An asparagine stood out at this site on bacterial glutamyl-tRNA synthetase, its polar amide set among leucines, an isoleucine and a tyrosine on a largely helical surface.

The target sequence was: MPSANLPVAFNTDKLLWLNHHYINALPPEYVATHLQWHIEQENIDTRNGPQLADLVKLLGERCKTLKEMAQSCRYFYEDFAEFDADAAKKHLRPVARQPLEVVRDKLAAITDWTAENVHHAIQATADELEVGMGKVGMPLRVAVTGAGQSPALDVTVHAIGKTRSIERINKALAFIAERENQQ

The starting design, a 64-residue minibinder, was: GIEEEVDRIAEAYKEKFGLDPEEVREAIRELFREFPEEAEAIIEFLREEGDPILLLAYIRRRRR

Modelled complex:
Amino acid sequence: MPSANLPVAFNTDKLLWLNHHYINALPPEYVATHLQWHIEQENIDTRNGPQLADLVKLLGERCKTLKEMAQSCRYFYEDFAEFDADAAKKHLRPVARQPLEVVRDKLAAITDWTAENVHHAIQATADELEVGMGKVGMPLRVAVTGAGQSPALDVTVHAIGKTRSIERINKALAFIAERENQQ
Amino acid sequence: GIEEEVDRIAEAYKEKFGLDPEEVREAIRELFREFPEEAEAIIEFLREEGDPILLLAYIRRRRR
Repeated sequence: MPSANLPVAFNTDKLLWLNHHYINALPPEYVATHLQWHIEQENIDTRNGPQLADLVKLLGERCKTLKEMAQSCRYFYEDFAEFDADAAKKHLRPVARQPLEVVRDKLAAITDWTAENVHHAIQATADELEVGMGKVGMPLRVAVTGAGQSPALDVTVHAIGKTRSIERINKALAFIAERENQQ
Repeated sequence: GIEEEVDRIAEAYKEKFGLDPEEVREAIRELFREFPEEAEAIIEFLREEGDPILLLAYIRRRRR
């Protein structure tokens, strides 16, 4: 047994590391069949979103268990009621209005919905506005995920899908407008 | 005892994930062999996390 000053987490950390390793070493389709059970425990409906095997590939590096992965899947399938308060306070500010409007319009214009073309739309927005990628990317991440952190933004937006991404950007723009009215 | 806990885990994983109880028992025993002083931690992890990945990886290894 570890000493009284070492928590059980030391042994758990080794097992979590090994679990993380196998999430990423096993075939994504195989992992996805077992992710399904955890998705059901979260009451998430996956019919109108990405295939679970694609989310295994996207989330595997970030998640040490399937429970954690299932909890991270929600915004790919379901709309959220509110943005994370700290992320919205920091990133959904009046200065973000123009980046969000321009990137929304460029995303809407994509005819071939791929992660590469999503990336190009984000870059083109930053170039047009003569700002750094972060000035576009950070508010966009909060808009489409409701959170301050996510996997790579282009792949995340691609997996969320065009229609849902545009609707969420519009919600973020409404949030910014409402925030300005309330001071 | 430990064998009773292994049997309970095997039955739970059959119920939750449809895994064959004998394959689960063998996978757990292989984990015990690979990590010989971690039996209680392995059991706790399998009970508390309820994550099948570790067992699935070891079952897959044995089927080969």

All structures and changes in binding described here were computed, and none was confirmed by measurement.

That asparagine, target N19, made a hydrogen bond with binder D51, in the loop between helices 3 and 4. The binder's helix 3 lay against target N11, L15 and L16, its helix 4 covered target Y22 and its neighbors, and its helix 1 reached target W37. This design served as the initial reference.

The first candidate carried K16L in helix 1, where the lysine had rested against target W37. The binder bearing K16L was predicted to engage the target less tightly than the reference. The leucine traded that packing for a backbone hydrogen bond to W37, and binder D51 and I53 lost packing against target L66 and L26, respectively. A shorter, branched side chain probably lay less well along the indole ring.

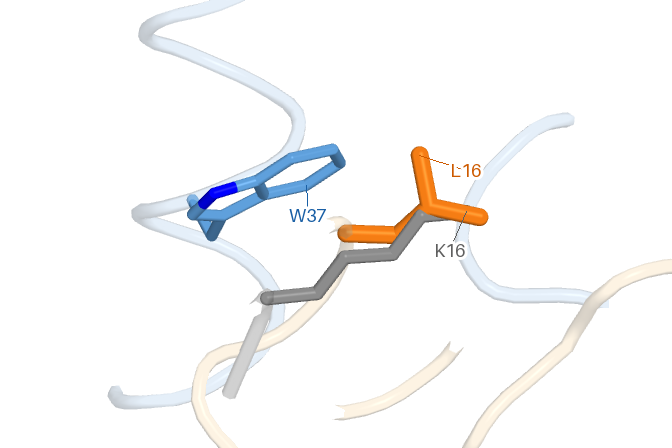
K16L beside target W37, with the old side chain in gray, the new one in orange and target residues in blue. Throughout, dashed lines are the polar contacts of just the one model drawn; some don't hold up in repeat predictions, and the text doesn't count them.

E49Q removed the charge from a helix 3 glutamate that only grazed target T65. In the prediction, this variant performed about on par with the reference, and it was not kept. The glutamine settled against T65, apparently to little benefit.

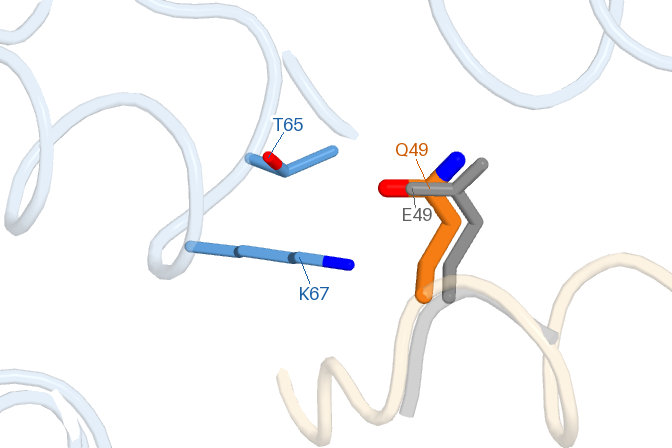
E49Q with target T65 and K67.

A41G took away a helix 3 methyl group that sat against target N11. With this substitution, predicted binding stayed roughly put, and the reference stood. The glycine just brushed target F10 and L15, and binder E38 lost its hydrogen bond to target N11, suggesting that these N11 contacts mattered little.

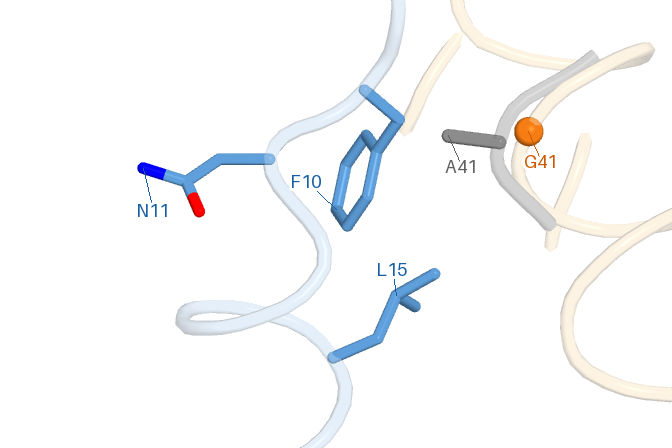
A41G with target F10, N11 and L15.

The next candidate paired R47I in helix 3 with I53V in helix 4. The arginine had no lasting contact with the target, whereas the isoleucine nestled among target N19, Y22, I23, L26, V31 and L66. The binder bearing both was predicted to engage the target more tightly, and it became the reference. I47 stayed off the interface, and V53 kept the isoleucine's partners except L26 and V31. Binder D51 now also packed against target N19, and binder L56 gained a backbone hydrogen bond to target Y30. The smaller valine may have let helix 4 seat better, but neither substitution was tested alone.

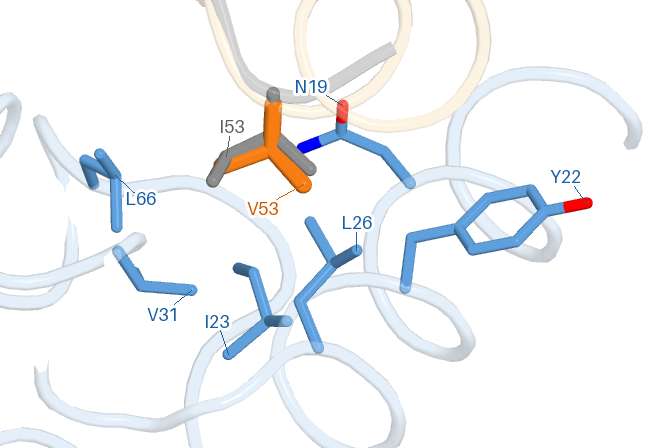
I53V among target N19, Y22, I23, L26, V31 and L66.

D51Y replaced the loop aspartate, which hydrogen-bonded to target N19 and the backbone of L66 while packing against those residues and T65. The variant was computed to perform worse than the reference. The tyrosine lay against target W37 instead, and binder P52 lost touch with target L66. The ring was presumably unable to fit the aspartate's polar niche.

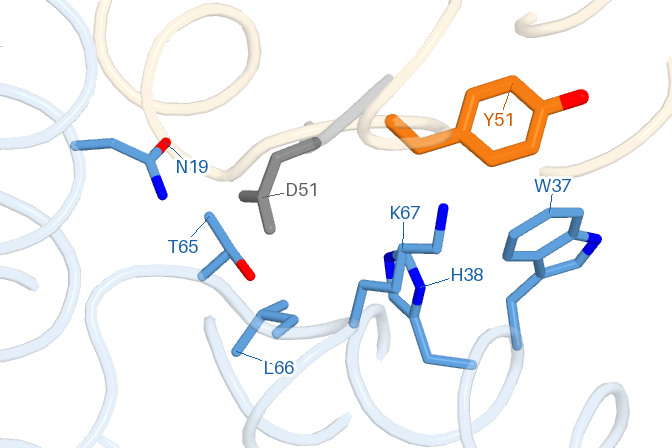
D51Y with target N19, W37, H38, T65, L66 and K67.

P52V changed the proline at the start of helix 4, which leaned on target L66. With valine there, predicted binding went down. The valine met target H34 instead, binder V53 came away from target N19, and the backbone hydrogen bond between binder L56 and target Y30 disappeared. Proline's rigidity may have held the helix in register.

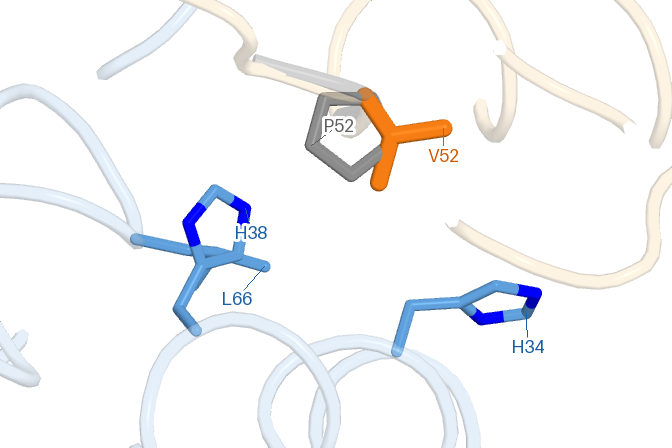
P52V with target H34, H38 and L66.

F45Y was then combined with D51Y. The helix 3 phenylalanine had covered target L15, L16 and N19, and the aspartate had bridged target N19 and L66. This binder was predicted to engage the target far less tightly than the reference. Y45 kept the leucines but lost N19, while Y51 packed against and hydrogen-bonded to target H34. Since D51Y alone had cost less, the added hydroxyl at position 45 probably did further harm in this setting.

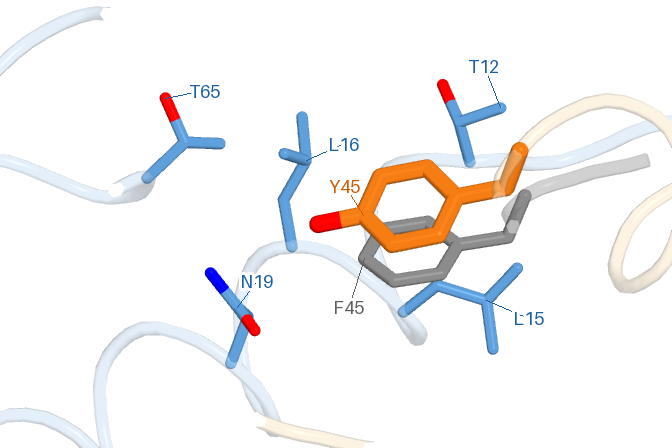
F45Y with target T12, L15, L16, N19 and T65.

Another candidate joined F45I, at that same phenylalanine, to L56Y, at a helix 4 leucine lying against target Y30 and H34. In the model it performed far worse than the reference. The binder could not be placed reliably, so no contacts explained the result. Lost aromatic coverage at position 45 and crowding at position 56 were both plausible.

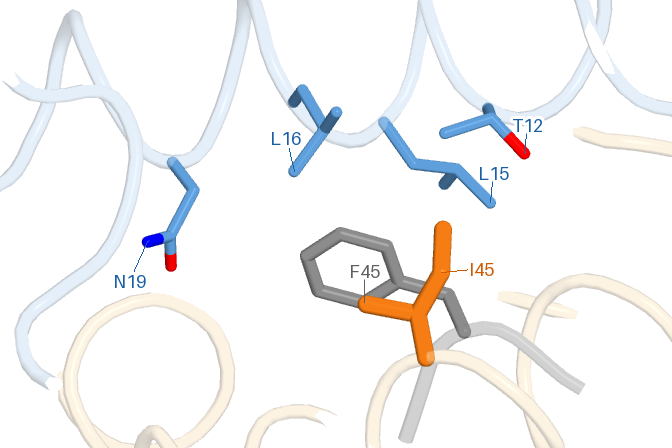
F45I with target T12, L15, L16 and N19.

D51N swapped the aspartate bridging target N19 and L66 for a neutral amide of similar size. Predicted binding went down relative to the reference. The asparagine retained only the packing against target T65, and binder V53 lost contact with target N19. Shape alone seemed insufficient, perhaps because a carboxylate accepts hydrogen bonds through either oxygen, whereas an amide turns one of those sites into a donor.

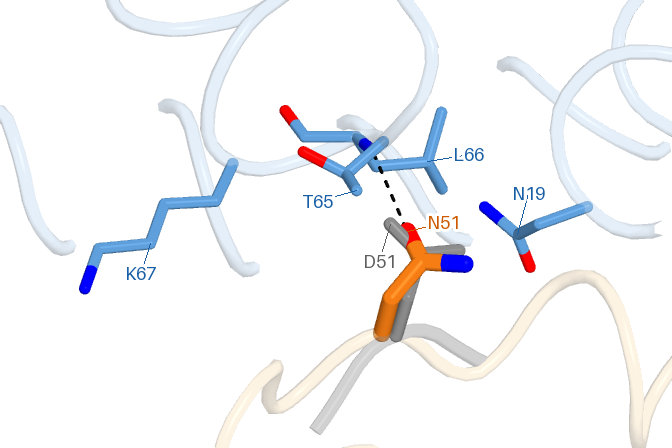
D51N with target N19, T65, L66 and K67.

V53Y put an aromatic ring where the valine sat among target N19, Y22, I23 and L66. The binder bearing it was expected to engage the target much less tightly than the reference. No trustworthy bound arrangement emerged. A pocket that had accepted isoleucine and valine was probably too small for tyrosine.

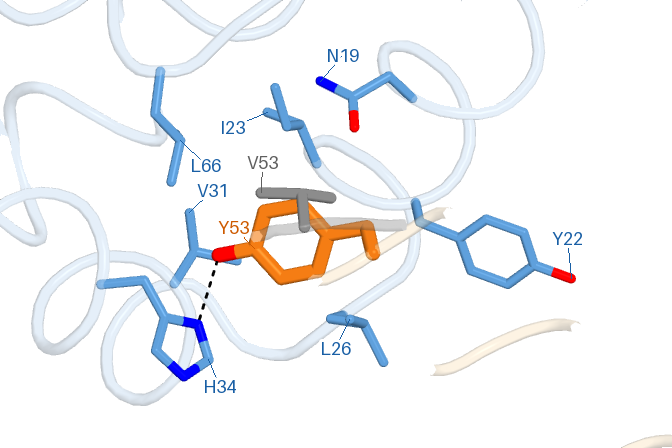
V53Y with target residues including N19, Y22, I23 and L66.

F45N and V53N came together, placing amides at the binder positions that covered target L15 and L16 and filled the pocket beside target Y22 and I23. The variant's computed performance was far worse than the reference's. Its position on the target was uncertain, and the two effects could not be separated, though burying polar groups against such greasy surfaces is generally costly.

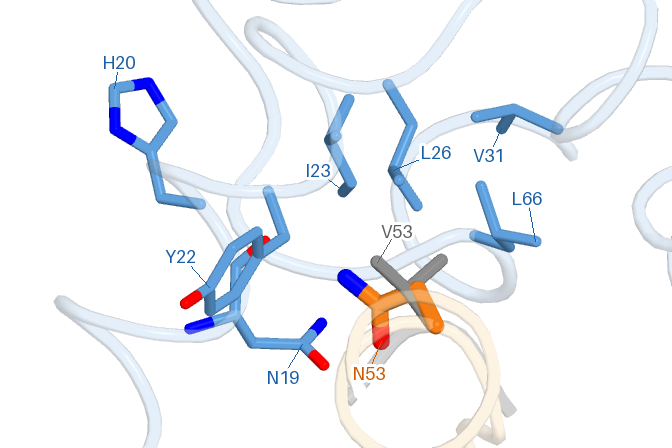
V53N, with the variant laid onto the reference's pose, near target N19, Y22, I23 and L66.

L54D and A57L both fell in helix 4. The leucine had touched target L18 and Y22 and made a backbone hydrogen bond to N19, and the alanine had faced target Y22 and L26. With this pair, predicted binding dropped far below that of the reference. The model gave no dependable complex. A charge beside L18, extra bulk against Y22, or both could have been responsible.

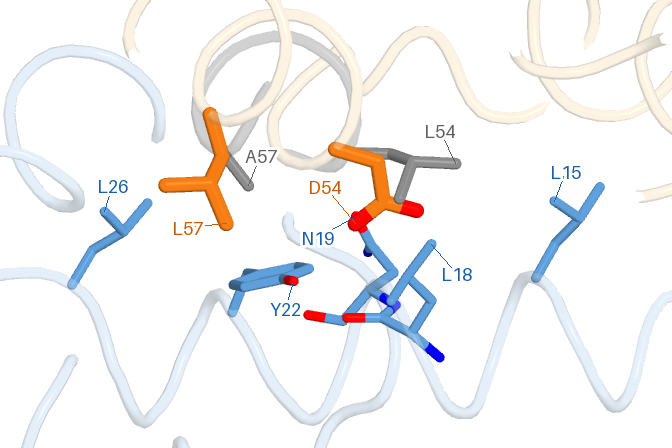
L54D and A57L with target L15, L18, N19, Y22 and L26.

D51Q put a longer, neutral side chain in place of the aspartate lying between target N19, T65 and L66. This binder was predicted to hold the target far less tightly than the reference. The glutamine still hydrogen-bonded to N19 and touched T65, but it lost the packing and backbone hydrogen bond with L66. Reaching N19 was apparently not enough, although the contacts did not explain why glutamine fared worse than asparagine.

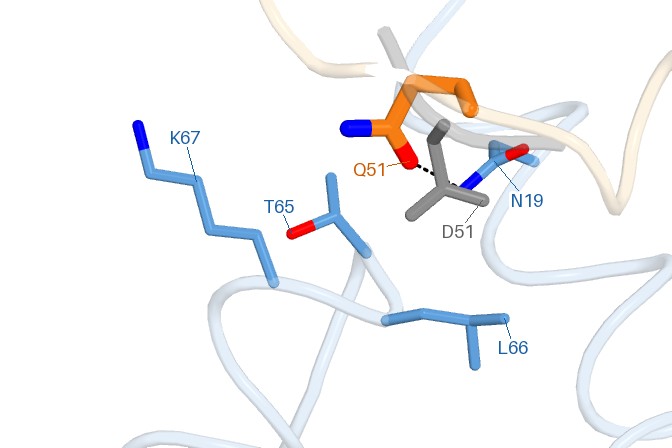
D51Q with target N19, T65, L66 and K67.

F35G, at a loop phenylalanine resting on target L18, was paired with F45Y, at the ring over target L15, L16 and N19. The variant was modelled as performing far worse than the reference. G35 made no persistent contact, while Y45 kept its packing and added a hydrogen bond to N19. Uncovering L18, loosening the loop or burying a hydroxyl might each have contributed.

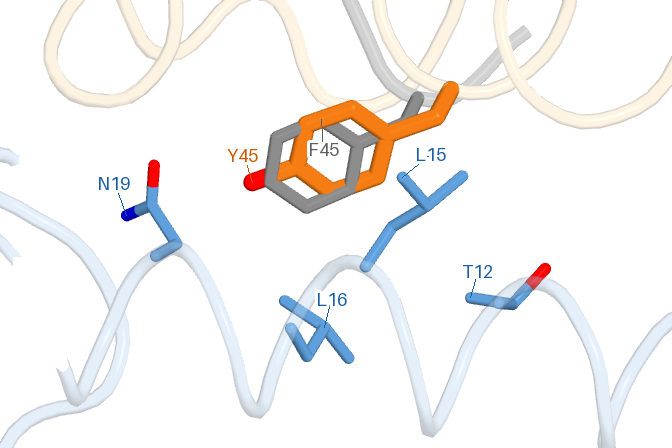
F45Y with target T12, L15, L16 and N19.

K16M replaced the helix 1 lysine lying against target W37. With methionine there, predicted binding went up, and this candidate became the reference. M16 stayed on W37, binder F17 gained contact with target H34, and binder E48 and G50 formed backbone hydrogen bonds to target K67 and H38, respectively. In exchange, binder D51 lost its packing on target N19, and binder L54 lost its backbone bond to N19 and its contact with target Y22. Methionine, unbranched and flexible like lysine but uncharged, may have followed the indole face in a way leucine could not.

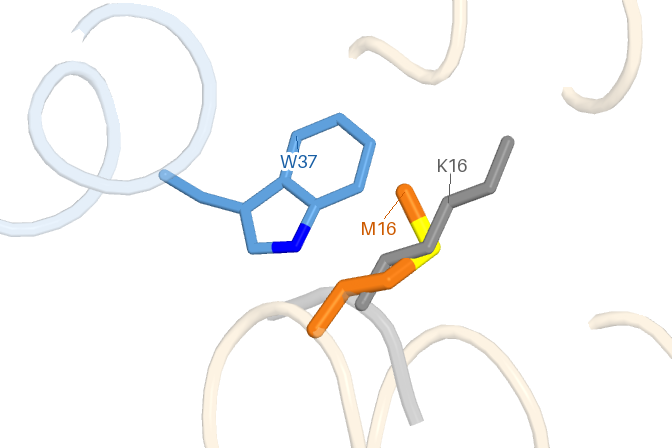
K16M beside target W37.

On this new reference, D51G removed the side chain that hydrogen-bonded to target N19 and the L66 backbone and lay against T65 and L66. The binder bearing it was predicted to engage the target far less tightly. The glycine had no stable partner, and binder P52 lifted off target H34 and L66. New backbone hydrogen bonds from binder V53 and L54 to target N19 evidently could not replace the aspartate's anchoring.

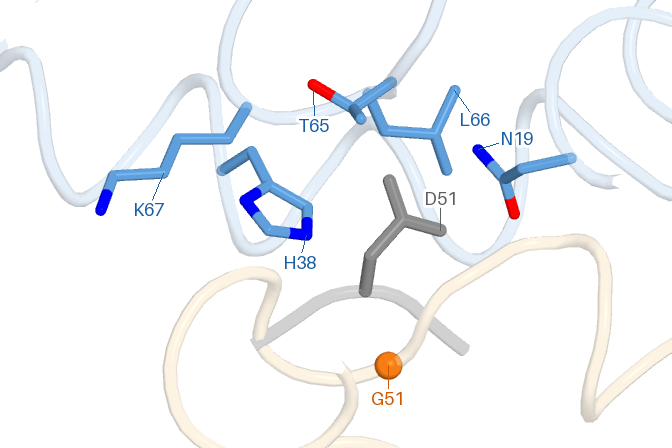
D51G with target N19, H38, T65, L66 and K67.

The best design overall carried K16M, R47I and I53V. It was predicted to bind far better than the start, and its interface was modelled with confidence.

Its sequence was: GIEEEVDRIAEAYKEMFGLDPEEVREAIRELFREFPEEAEAIIEFLIEEGDPVLLLAYIRRRRR

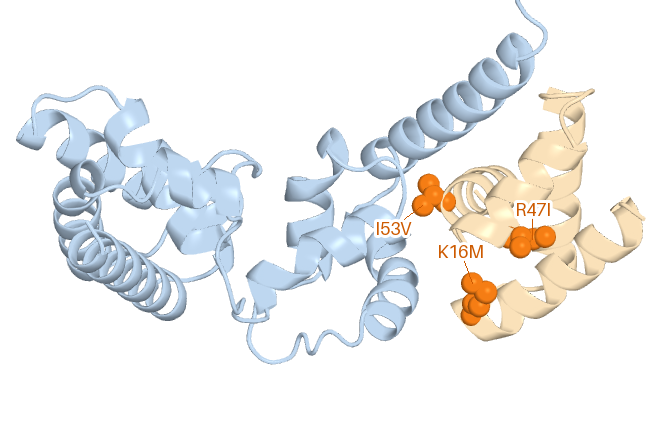
The whole final complex, with the target in pale blue, the binder in pale orange and the side chains that differ from the start as orange spheres.

Taken together, the predictions favored an aspartate at binder position 51, linking target N19 to the backbone of L66; asparagine, glutamine, tyrosine and glycine all fell short. Beside it they favored proline at 52 and a compact aliphatic residue at 53, with valine's advantage seen only alongside R47I. At binder position 16, methionine suited target W37 better than lysine did, and leucine suited it less well. The results also supported keeping binder F35 and F45 over the target's leucines, and binder L54, L56 and A57 along helix 4, though that evidence came only from paired substitutions. Binder positions 41 and 49 tolerated the changes tried. What the predictions argued against was breaking the aspartate's bridge, forcing a large ring into the pocket beside target Y22 and I23, or putting polar side chains on the hydrophobic surface around target N19.